# Fitting a nanobody to a Sulfolobaceae regulator

How does a binder cover a surface where acids, bases and hydrocarbon lie side by side? A charged group gives up its water reluctantly unless offered a partner, while a nonpolar group needs a close fit. Our target, a putative transcriptional regulator from Sulfolobaceae (possibly one domain of it), poses both problems.

Target sequence: MLYKLDEVIENKGWDTRKKILELLQSKEMTAYEISKILELNYSTVKYHLELLERVGLVTVKKDKRNRYLYKANNNIKILNLIDK

Starting nanobody: EVQLVESGGGVVQPGGSLRLSCAASGFTFETNAMYWYRQAAGIERELIASISATGSALYVDSVKGRFTISRDNSENTMYLQMNSLRAEDTGLYYCAKLRDGALGFFLLPDDEAYWGQGTLVTVSS

Folding the sequences together gives this model.
């Protein structure tokens, strides 16, 4: 599934998406938790997470309280893209 | 076993409408982004729309404003409402989901996604 990968990596907002991915390397989090840590608006974080989800850079699960938890895809190829 | 079953295709005149369905089973639908692809004769499959787990939609320019992707997580079903159909929309329409752990950086080859069998849409006068 490749949907405008260059829009995810090369457009504005990539620095923010990199920070989100780095944060998710250590812990699964909700969009709200990410917004608090990065001091960004919730809607801004949701936008970035949904772009990352569409290209497979993050995945989603539900916890037992029905919250959406995001986690980074831990494929080593993705880590190389983040370092750019 | 992951299964994706498309339905709702048919023959329609230019300017007409169709609604496609994708019934999903064998995985947790509500936490998976879902995709619609189409394939015209002699052309590779192309992504036309995607929908996040939480319901946010993206479209390619050629269908934007005419097609609407949606999902009903309680029924494990994704939809594609197609309005203002054109002859160029003729093709086999597939729904898809990524395999667990797959990367979406490249075109989806058969081994990185689960696909349905497709439903045929024919737009002709």
């Amino acid at each position: 599934m490749l949907y405008k990968l260059d829009e995810v990596i090369e457009n504005k907002g990539w620095d923010t998406r990199k920070k989100i991915l780095e944060l998710l390397q250590s812990k699964e989090m909700t969009a709200y938790e990410i917004s608090k840590i990065l001091e960004l608006n919730y809607s801004t974080v949701k936008y970035h997470l949904e772009l990352l989800e569409r290209v497979g850079l993050v995945t989603v699960k539900k916890d037992k309280r029905n919250r959406y938890l995001y986690k980074a895809n831990n494929n080593i190829k993705i880590l190389n893209l983040i370092d750019k | 076993e992951v299964q994706l079953v498309e339905s709702g295709g048919g023959v329609v005149q230019p300017g007409g409408s169709l609604r496609l369905s994708c019934a999903a089973s064998g995985f947790t639908f509500e936490t998976n982004a879902m995709y619609w692809y189409r394939q015209a004769a002699g052309i590779e499959r192309e992504l036309i729309a995607s929908i996040s787990a939480t319901g946010s939609a993206l479209y390619v320019d050629s269908v934007k404003g005419r097609f609407t992707i949606s999902r009903d997580n309680s029924e494990n079903t994704m939809y594609l409402q197609m309005n203002s159909l054109r002859a160029e929309d003729t093709g086999l329409y597939y729904c898809a989901k990524l395999r667990d752990g797959a990367l979406g950086f490249f075109l989806l080859p058969d081994d990185e996604a689960y696909w349905g069998q497709g439903t045929l849409v024919t737009v002709s006068s």

Numbering runs sequentially along each chain, without an antibody scheme. All structures here are predicted, and every verdict on binding is computed from their interfaces rather than measured. Each step changes the reference, meaning the best design so far. Target residues are always marked as such, and all others belong to the binder.

## CDR2, CDR3 and the charged helix

Q: Please excuse the basic question, but what does S52->E/G101->P/L108->I do to affinity?

A: It reduces predicted affinity, so the start remains the reference. S52 in CDR2 rests against target E50. In CDR3, G101 grazes target N73 and N75, and L108 has no lasting contact. The variant cannot be placed reliably, so its contacts are unknown. A glutamate beside target E50 may be repelled, although proline could also distort CDR3.

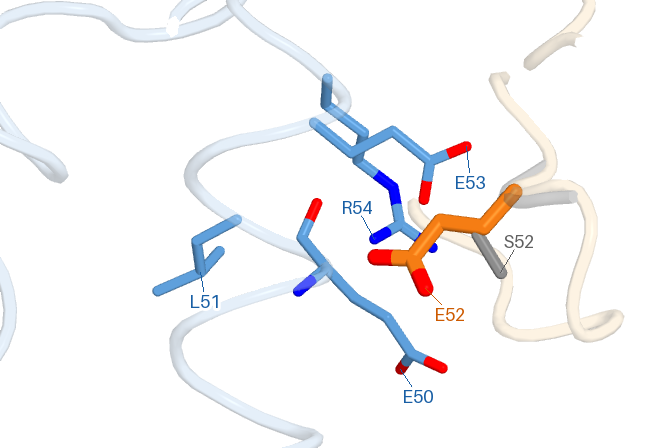
S52->E, overlaid on the reference pose near target E50, E53 and R54, with the old side chain gray, the new one orange and target residues blue. Only one of the repeated predictions is pictured each time, with dashes for its possible hydrogen bonds; the text counts only contacts that most of the models share.

Q: Would E30->D/S50->D/F106->E make the binder better?

A: Probably, yes, by the prediction, and it becomes the reference. In CDR1, D30 keeps the salt bridge to target K62 and the backbone hydrogen bond to target Y68. In CDR2, D50 turns serine's hydrogen bond with target R54 into a salt bridge with packing. Where F106 had no steady partner, E106 lies against target L2 and bonds backbone to backbone with target Y3. L103 also reaches target L57. Charge pairing and backbone bonding may both contribute.

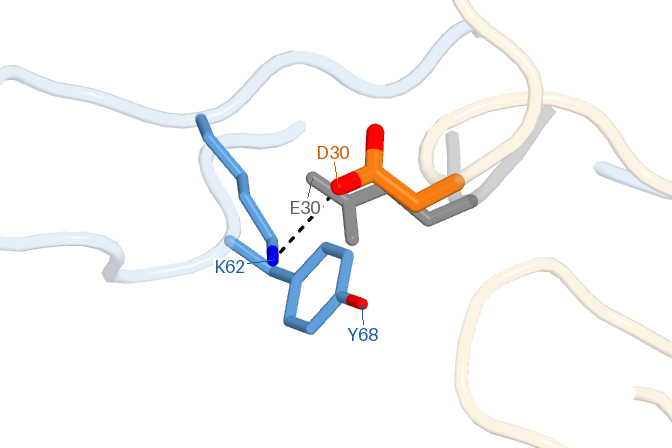
E30->D beside target K62 and Y68.

Q: Would L58->I/L98->I/G104->T disrupt binding?

A: Yes, predicted binding is severely disrupted, and the reference stands. L58 covers target Y3 and R54, L98 brushes target R54 through G56, and the G104 backbone bonds to that of target V55. No dependable complex emerges. All three replacements branch next to the backbone, which might crowd a close approach such as that at position 104.

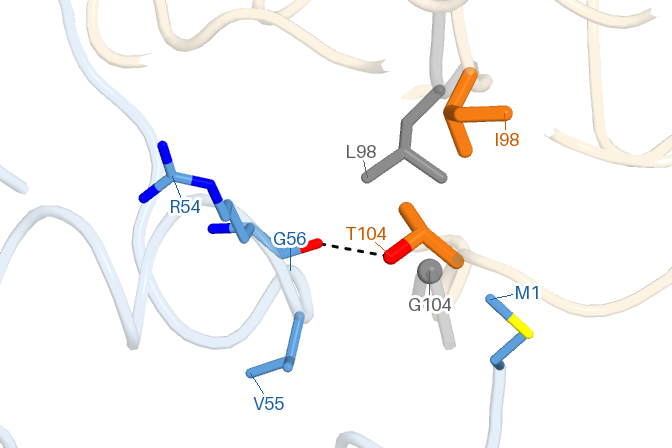
G104->T and L98->I near target R54, V55 and G56.

## CDR1 and CDR2 across helix and strands

Q: What does Y35->W/S52->G do to affinity?

A: It leaves predicted affinity about the same, so neither change is kept. W35 exchanges tyrosine's hydrogen bond to the target R54 backbone for packing against that residue, and G52 gives up contact with target E50. A53 gains contacts with target V60 and Y68, while D30, T54 and L103 lose links to target Y68, E50 and L57, respectively. Gains and losses seem to cancel.

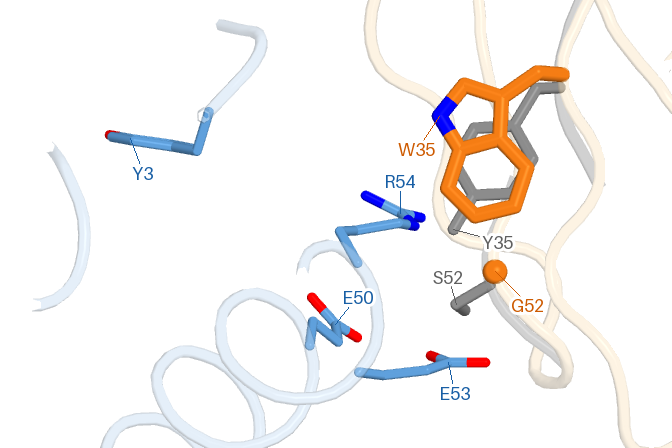
Y35->W and S52->G beside target Y3, E50, E53 and R54.

Q: Would D30->E/T31->P/T54->S improve the binder?

A: Probably not; it looks far worse in the prediction and is dropped. In the reference, D30 pairs with target K62, T31 lies on target V60 and K61, and T54 bonds to target K46 and E50 while touching target Y68. The variant has no trustworthy placement. Since E30 formed a salt bridge at the start, suspicion falls more on proline's constrained backbone or the methyl lost at position 54.

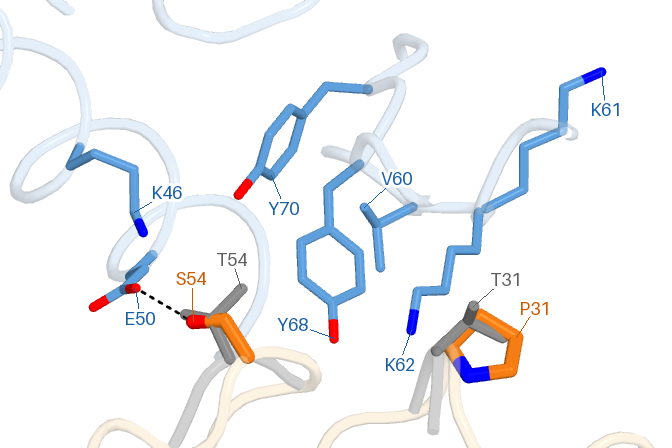
T54->S and T31->P among target K46, E50, V60, K61 and Y68.

Q: Would D50->R/S52->R disrupt binding to the target?

A: Yes, modelled binding suffers greatly, and we keep the reference. D50 pairs with target R54, and S52 touches target E50. With no convincing new pose, we can only infer why: R50 would face a like charge, and R52, although complementary to the nearby glutamates, may be too long.

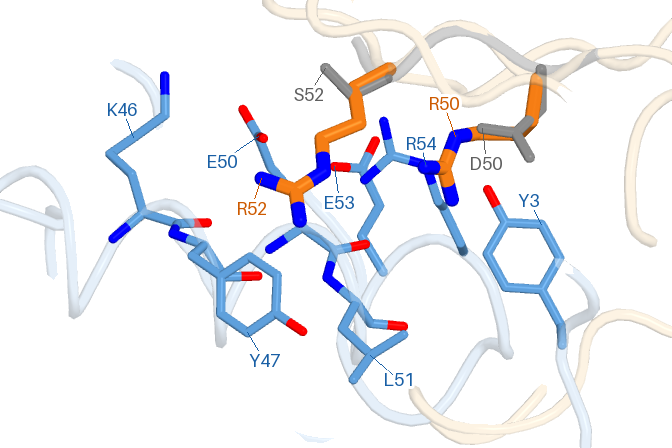
D50->R and S52->R, overlaid on the reference pose near target E50, E53 and R54.

## The helix arginine and the target's N-terminus

Q: What happens to affinity with D50->V/F105->R?

A: Predicted affinity falls sharply, so both changes are discarded. Valine cannot replace the salt bridge from D50 to target R54, and arginine puts a charge where F105 meets the nonpolar target L5 and V55. Either mismatch could explain why no reliable complex is found.

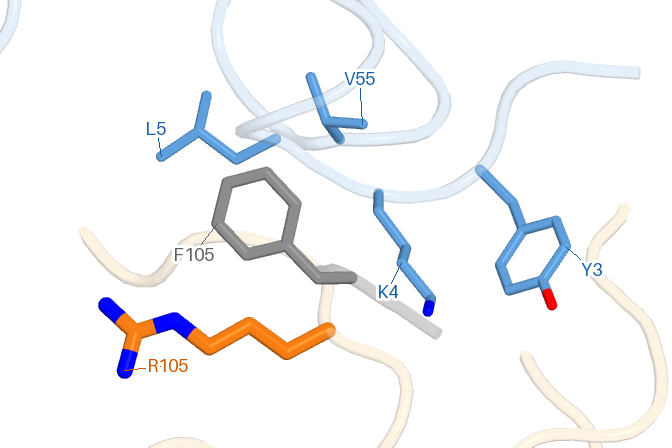
F105->R near target Y3, K4, L5 and V55.

Q: Would D50->S/E106->F make a better binder?

A: Probably not; the prediction is worse, and the reference holds. These reversions remove the acid that pairs with target R54 and the glutamate lying along target L2 and Y3, and the pose becomes uncertain. Only D30 now differs from the start, which suggests that D50, E106 or both matter to the earlier gain.

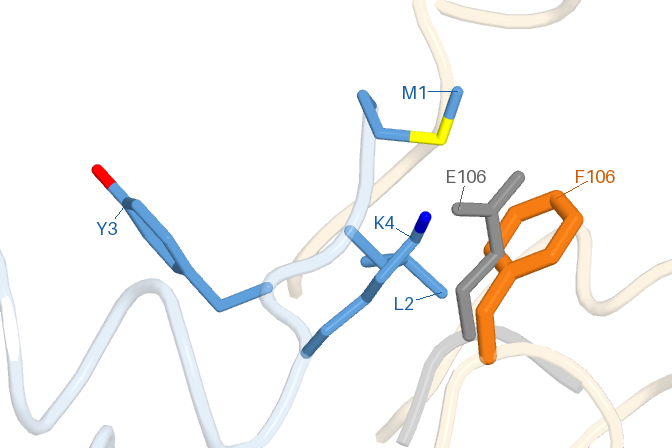
E106->F beside target M1, L2, Y3 and K4.

## The centre of the site and its strand edge

Q: Would A33->V/S52->T disrupt binding?

A: No, it enhances predicted binding and gives a new reference. V33 in CDR1 sits against target E53, as alanine did. T52 extends serine's contact with target E50 to target E53 and R54. A53 gains packing with target Y68, though T54 loses its bond to target E50 and L58 leaves target Y3. Modest added bulk plausibly fills space along the helix, since even charged side chains have hydrocarbon stems. Neither change is tested alone.

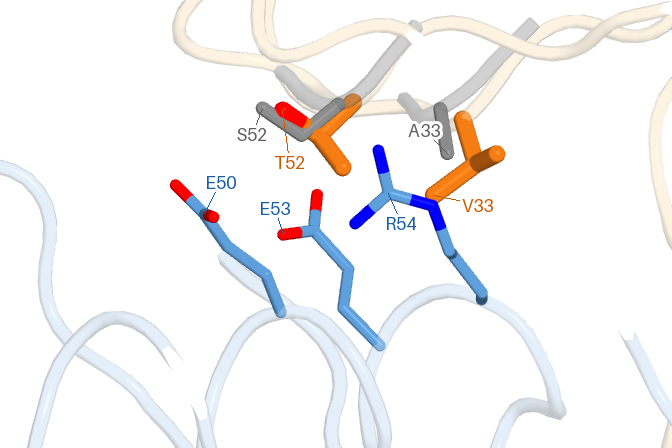
S52->T and A33->V beside target E50, E53 and R54.

Q: Another basic question: what does T31->L/T54->W/L98->Q do to affinity?

A: It greatly reduces predicted affinity, and nothing carries forward. T31 fits against target V60 and K61, T54 bonds to target K46 and touches target Y68, and L98 only skims target G56. The new contacts cannot be assigned. Larger side chains may not fit where the threonines sit, and tryptophan lacks the hydroxyl of T54.

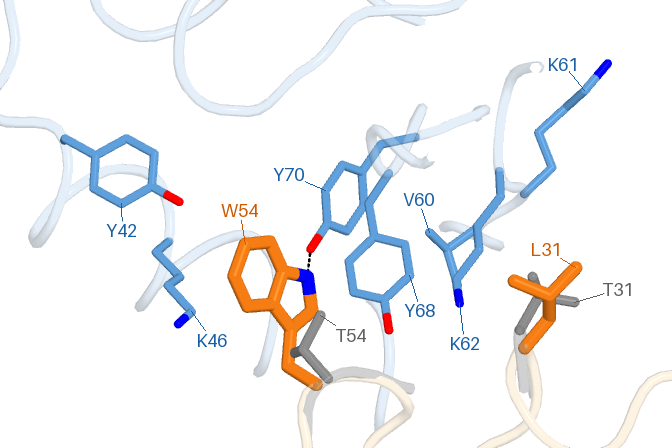
T54->W and T31->L near target K46, V60, K61 and Y68.

Q: Would Y35->E/T52->N/A102->N make the binder better?

A: Probably not; it is computed to be far worse, and the reference stays. Y35 bonds to the target R54 backbone, T52 spans target E50, E53 and R54, and A102 lightly meets target G56 and N73. No clear binding geometry results. Glutamate may bury a poorly matched charge, and asparagine may fit the helix less snugly.

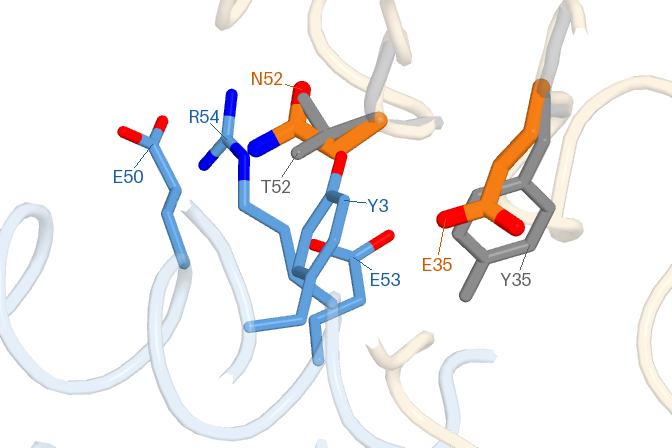
T52->N and Y35->E, overlaid on the reference pose near target Y3, E50, E53 and R54.

Q: Would D30->T/Y35->S/T52->V disturb binding?

A: Yes, predicted binding is badly disrupted, so we set it aside. The variant's placement is again unresolved. Threonine cannot reproduce the salt bridge from D30 to target K62, and serine probably cannot reach the target R54 backbone as Y35 does. Valine keeps the shape of T52 but removes a hydroxyl among charged neighbours. Any of these could be costly.

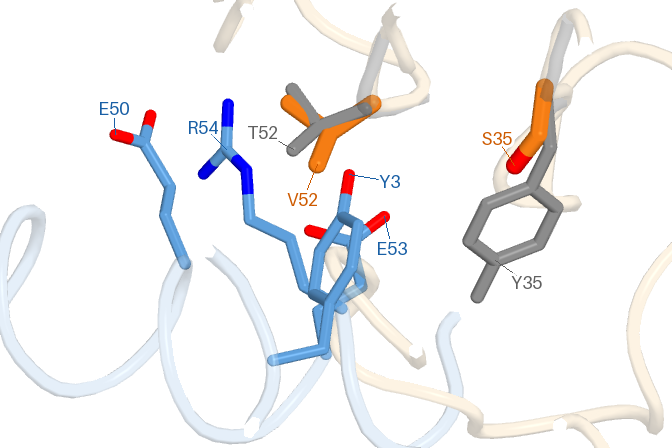
T52->V and Y35->S, overlaid on the reference pose near target Y3, E50, E53 and R54.

## CDR3 and the nonpolar patch

Q: What does F105->L/E112->Y do to affinity?

A: It lowers predicted affinity, leaving the reference in place. F105 leans on target L5, whereas L105 finds no steady partner. E112 hardly reaches target K77, and Y112 makes no lasting contact. L103 also lets go of target G56 and L57, although L58 regains target Y3. The aromatic ring may help seat this stretch of CDR3.

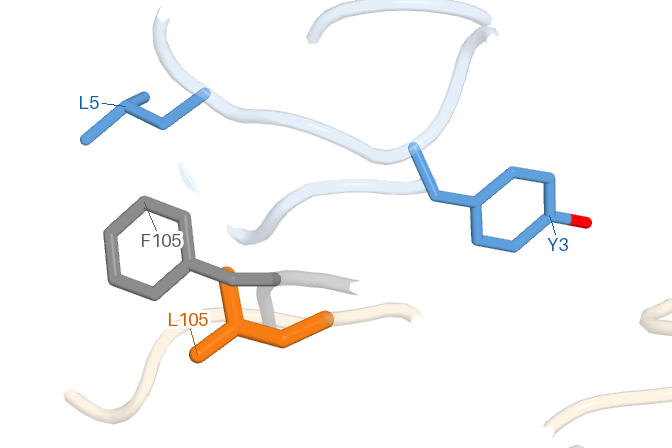
F105->L beside target Y3 and L5.

Q: Would A57->P/G104->A/P109->S improve the binder?

A: Probably, yes; the prediction improves, and all three changes join the reference. A104 preserves glycine's backbone bond with target V55 and adds packing against target Y3 and V55. P57, like alanine, only grazes target R54, position 109 still has no steady contact, and A53 loses its packing with target Y68. The new methyl is a plausible explanation, but the proline changes could also act through loop shape.

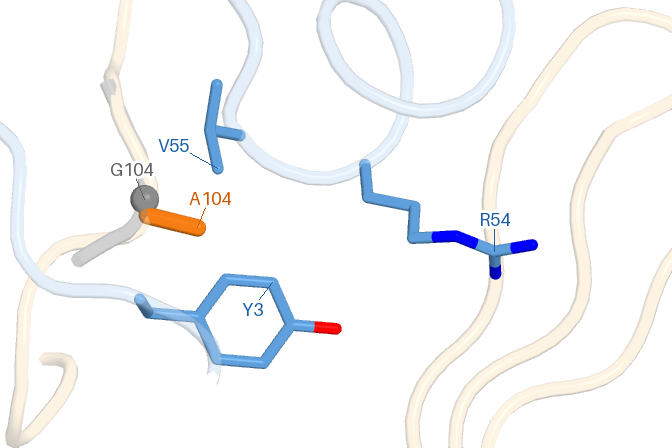
G104->A beside target Y3, R54 and V55.

## The charge pairs of CDR1 and CDR2

Q: Would D30->L/V33->H disrupt binding?

A: Yes, predicted binding is much weaker, and the reference is retained. L30 still touches target K62 but loses the salt bridge, along with the backbone bond to target Y68. H33 contacts target E53 and R54 as valine does, yet Y35 parts from target Y3 and T52 from target R54. Lost charge pairing and crowding by histidine are both plausible causes.

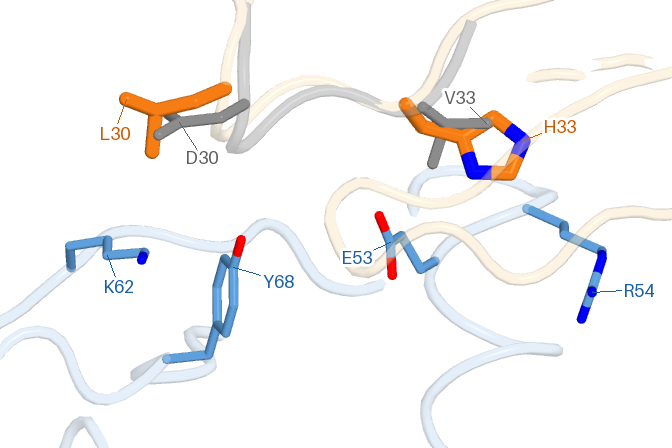
D30->L and V33->H near target E53, R54, K62 and Y68.

Q: What does D50->E/Y59->M do to affinity for the target?

A: It reduces predicted affinity sharply, and neither change is adopted. E50 keeps the salt bridge to target R54 and touches target L2, but loses aspartate's hydrogen bond to target Y3. Y35 and framework L47 lose that tyrosine too. Position 59 merely shifts a glancing contact from target L2 to target M1. The longer acid may unsettle the packing around target Y3, though M59 could contribute.

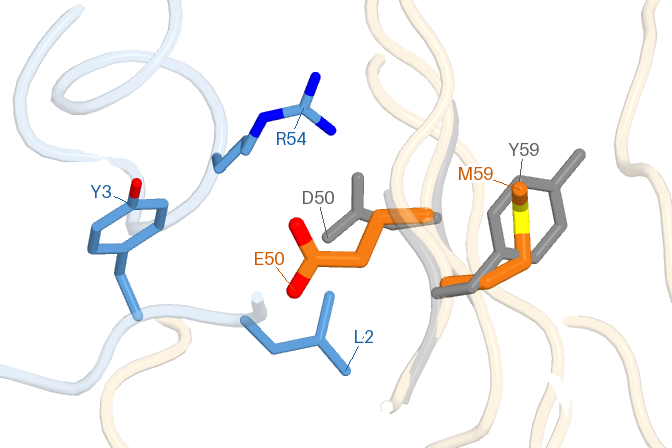
D50->E and Y59->M beside target L2, Y3 and R54.

## The whole interface

The best design carries E30->D/A33->V/S50->D/S52->T/A57->P/G104->A/F106->E/P109->S. It is predicted to bind far better than the start, with moderate confidence in its modelled interface.

Final sequence: EVQLVESGGGVVQPGGSLRLSCAASGFTFDTNVMYWYRQAAGIERELIADITATGSPLYVDSVKGRFTISRDNSENTMYLQMNSLRAEDTGLYYCAKLRDGALAFELLSDDEAYWGQGTLVTVSS

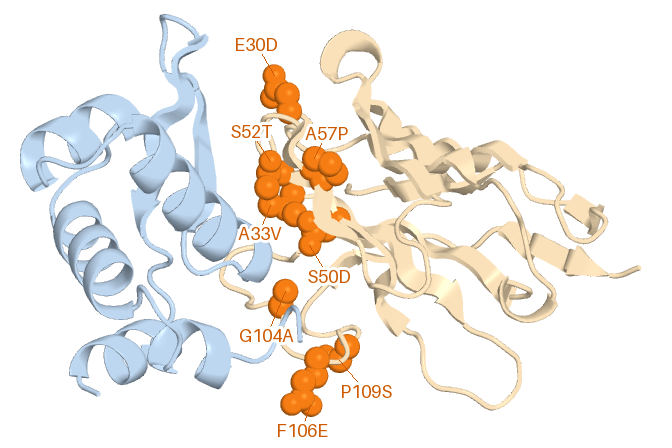
The whole final complex, with the target pale blue, the binder pale orange and side chains that differ from the start as orange spheres.

What does this target want? Because the changes come in groups, each preference is an inference. The predictions favor short acids facing its bases: D30 for target K62, and D50 for target R54 with a hydrogen bond to target Y3. They favor compact V33 and T52 against the helix, with S56 supplying hydrogen bonds, and threonines at 31 and 54 against the strands. Position 35 appears to need an aromatic ring.

In CDR3, the predictions favor L103 on target G56 and L57, a small residue at 104, and F105 on target L5, with backbone bonds from A104 to target V55 and from E106 to target Y3.

They disfavor designs that remove the acid at 30 or 50, lengthen or reverse it at 50, put long charged side chains at 52, add much bulk at 31, 33 or 54, branch at 104, or give up the rings at 35 and 105.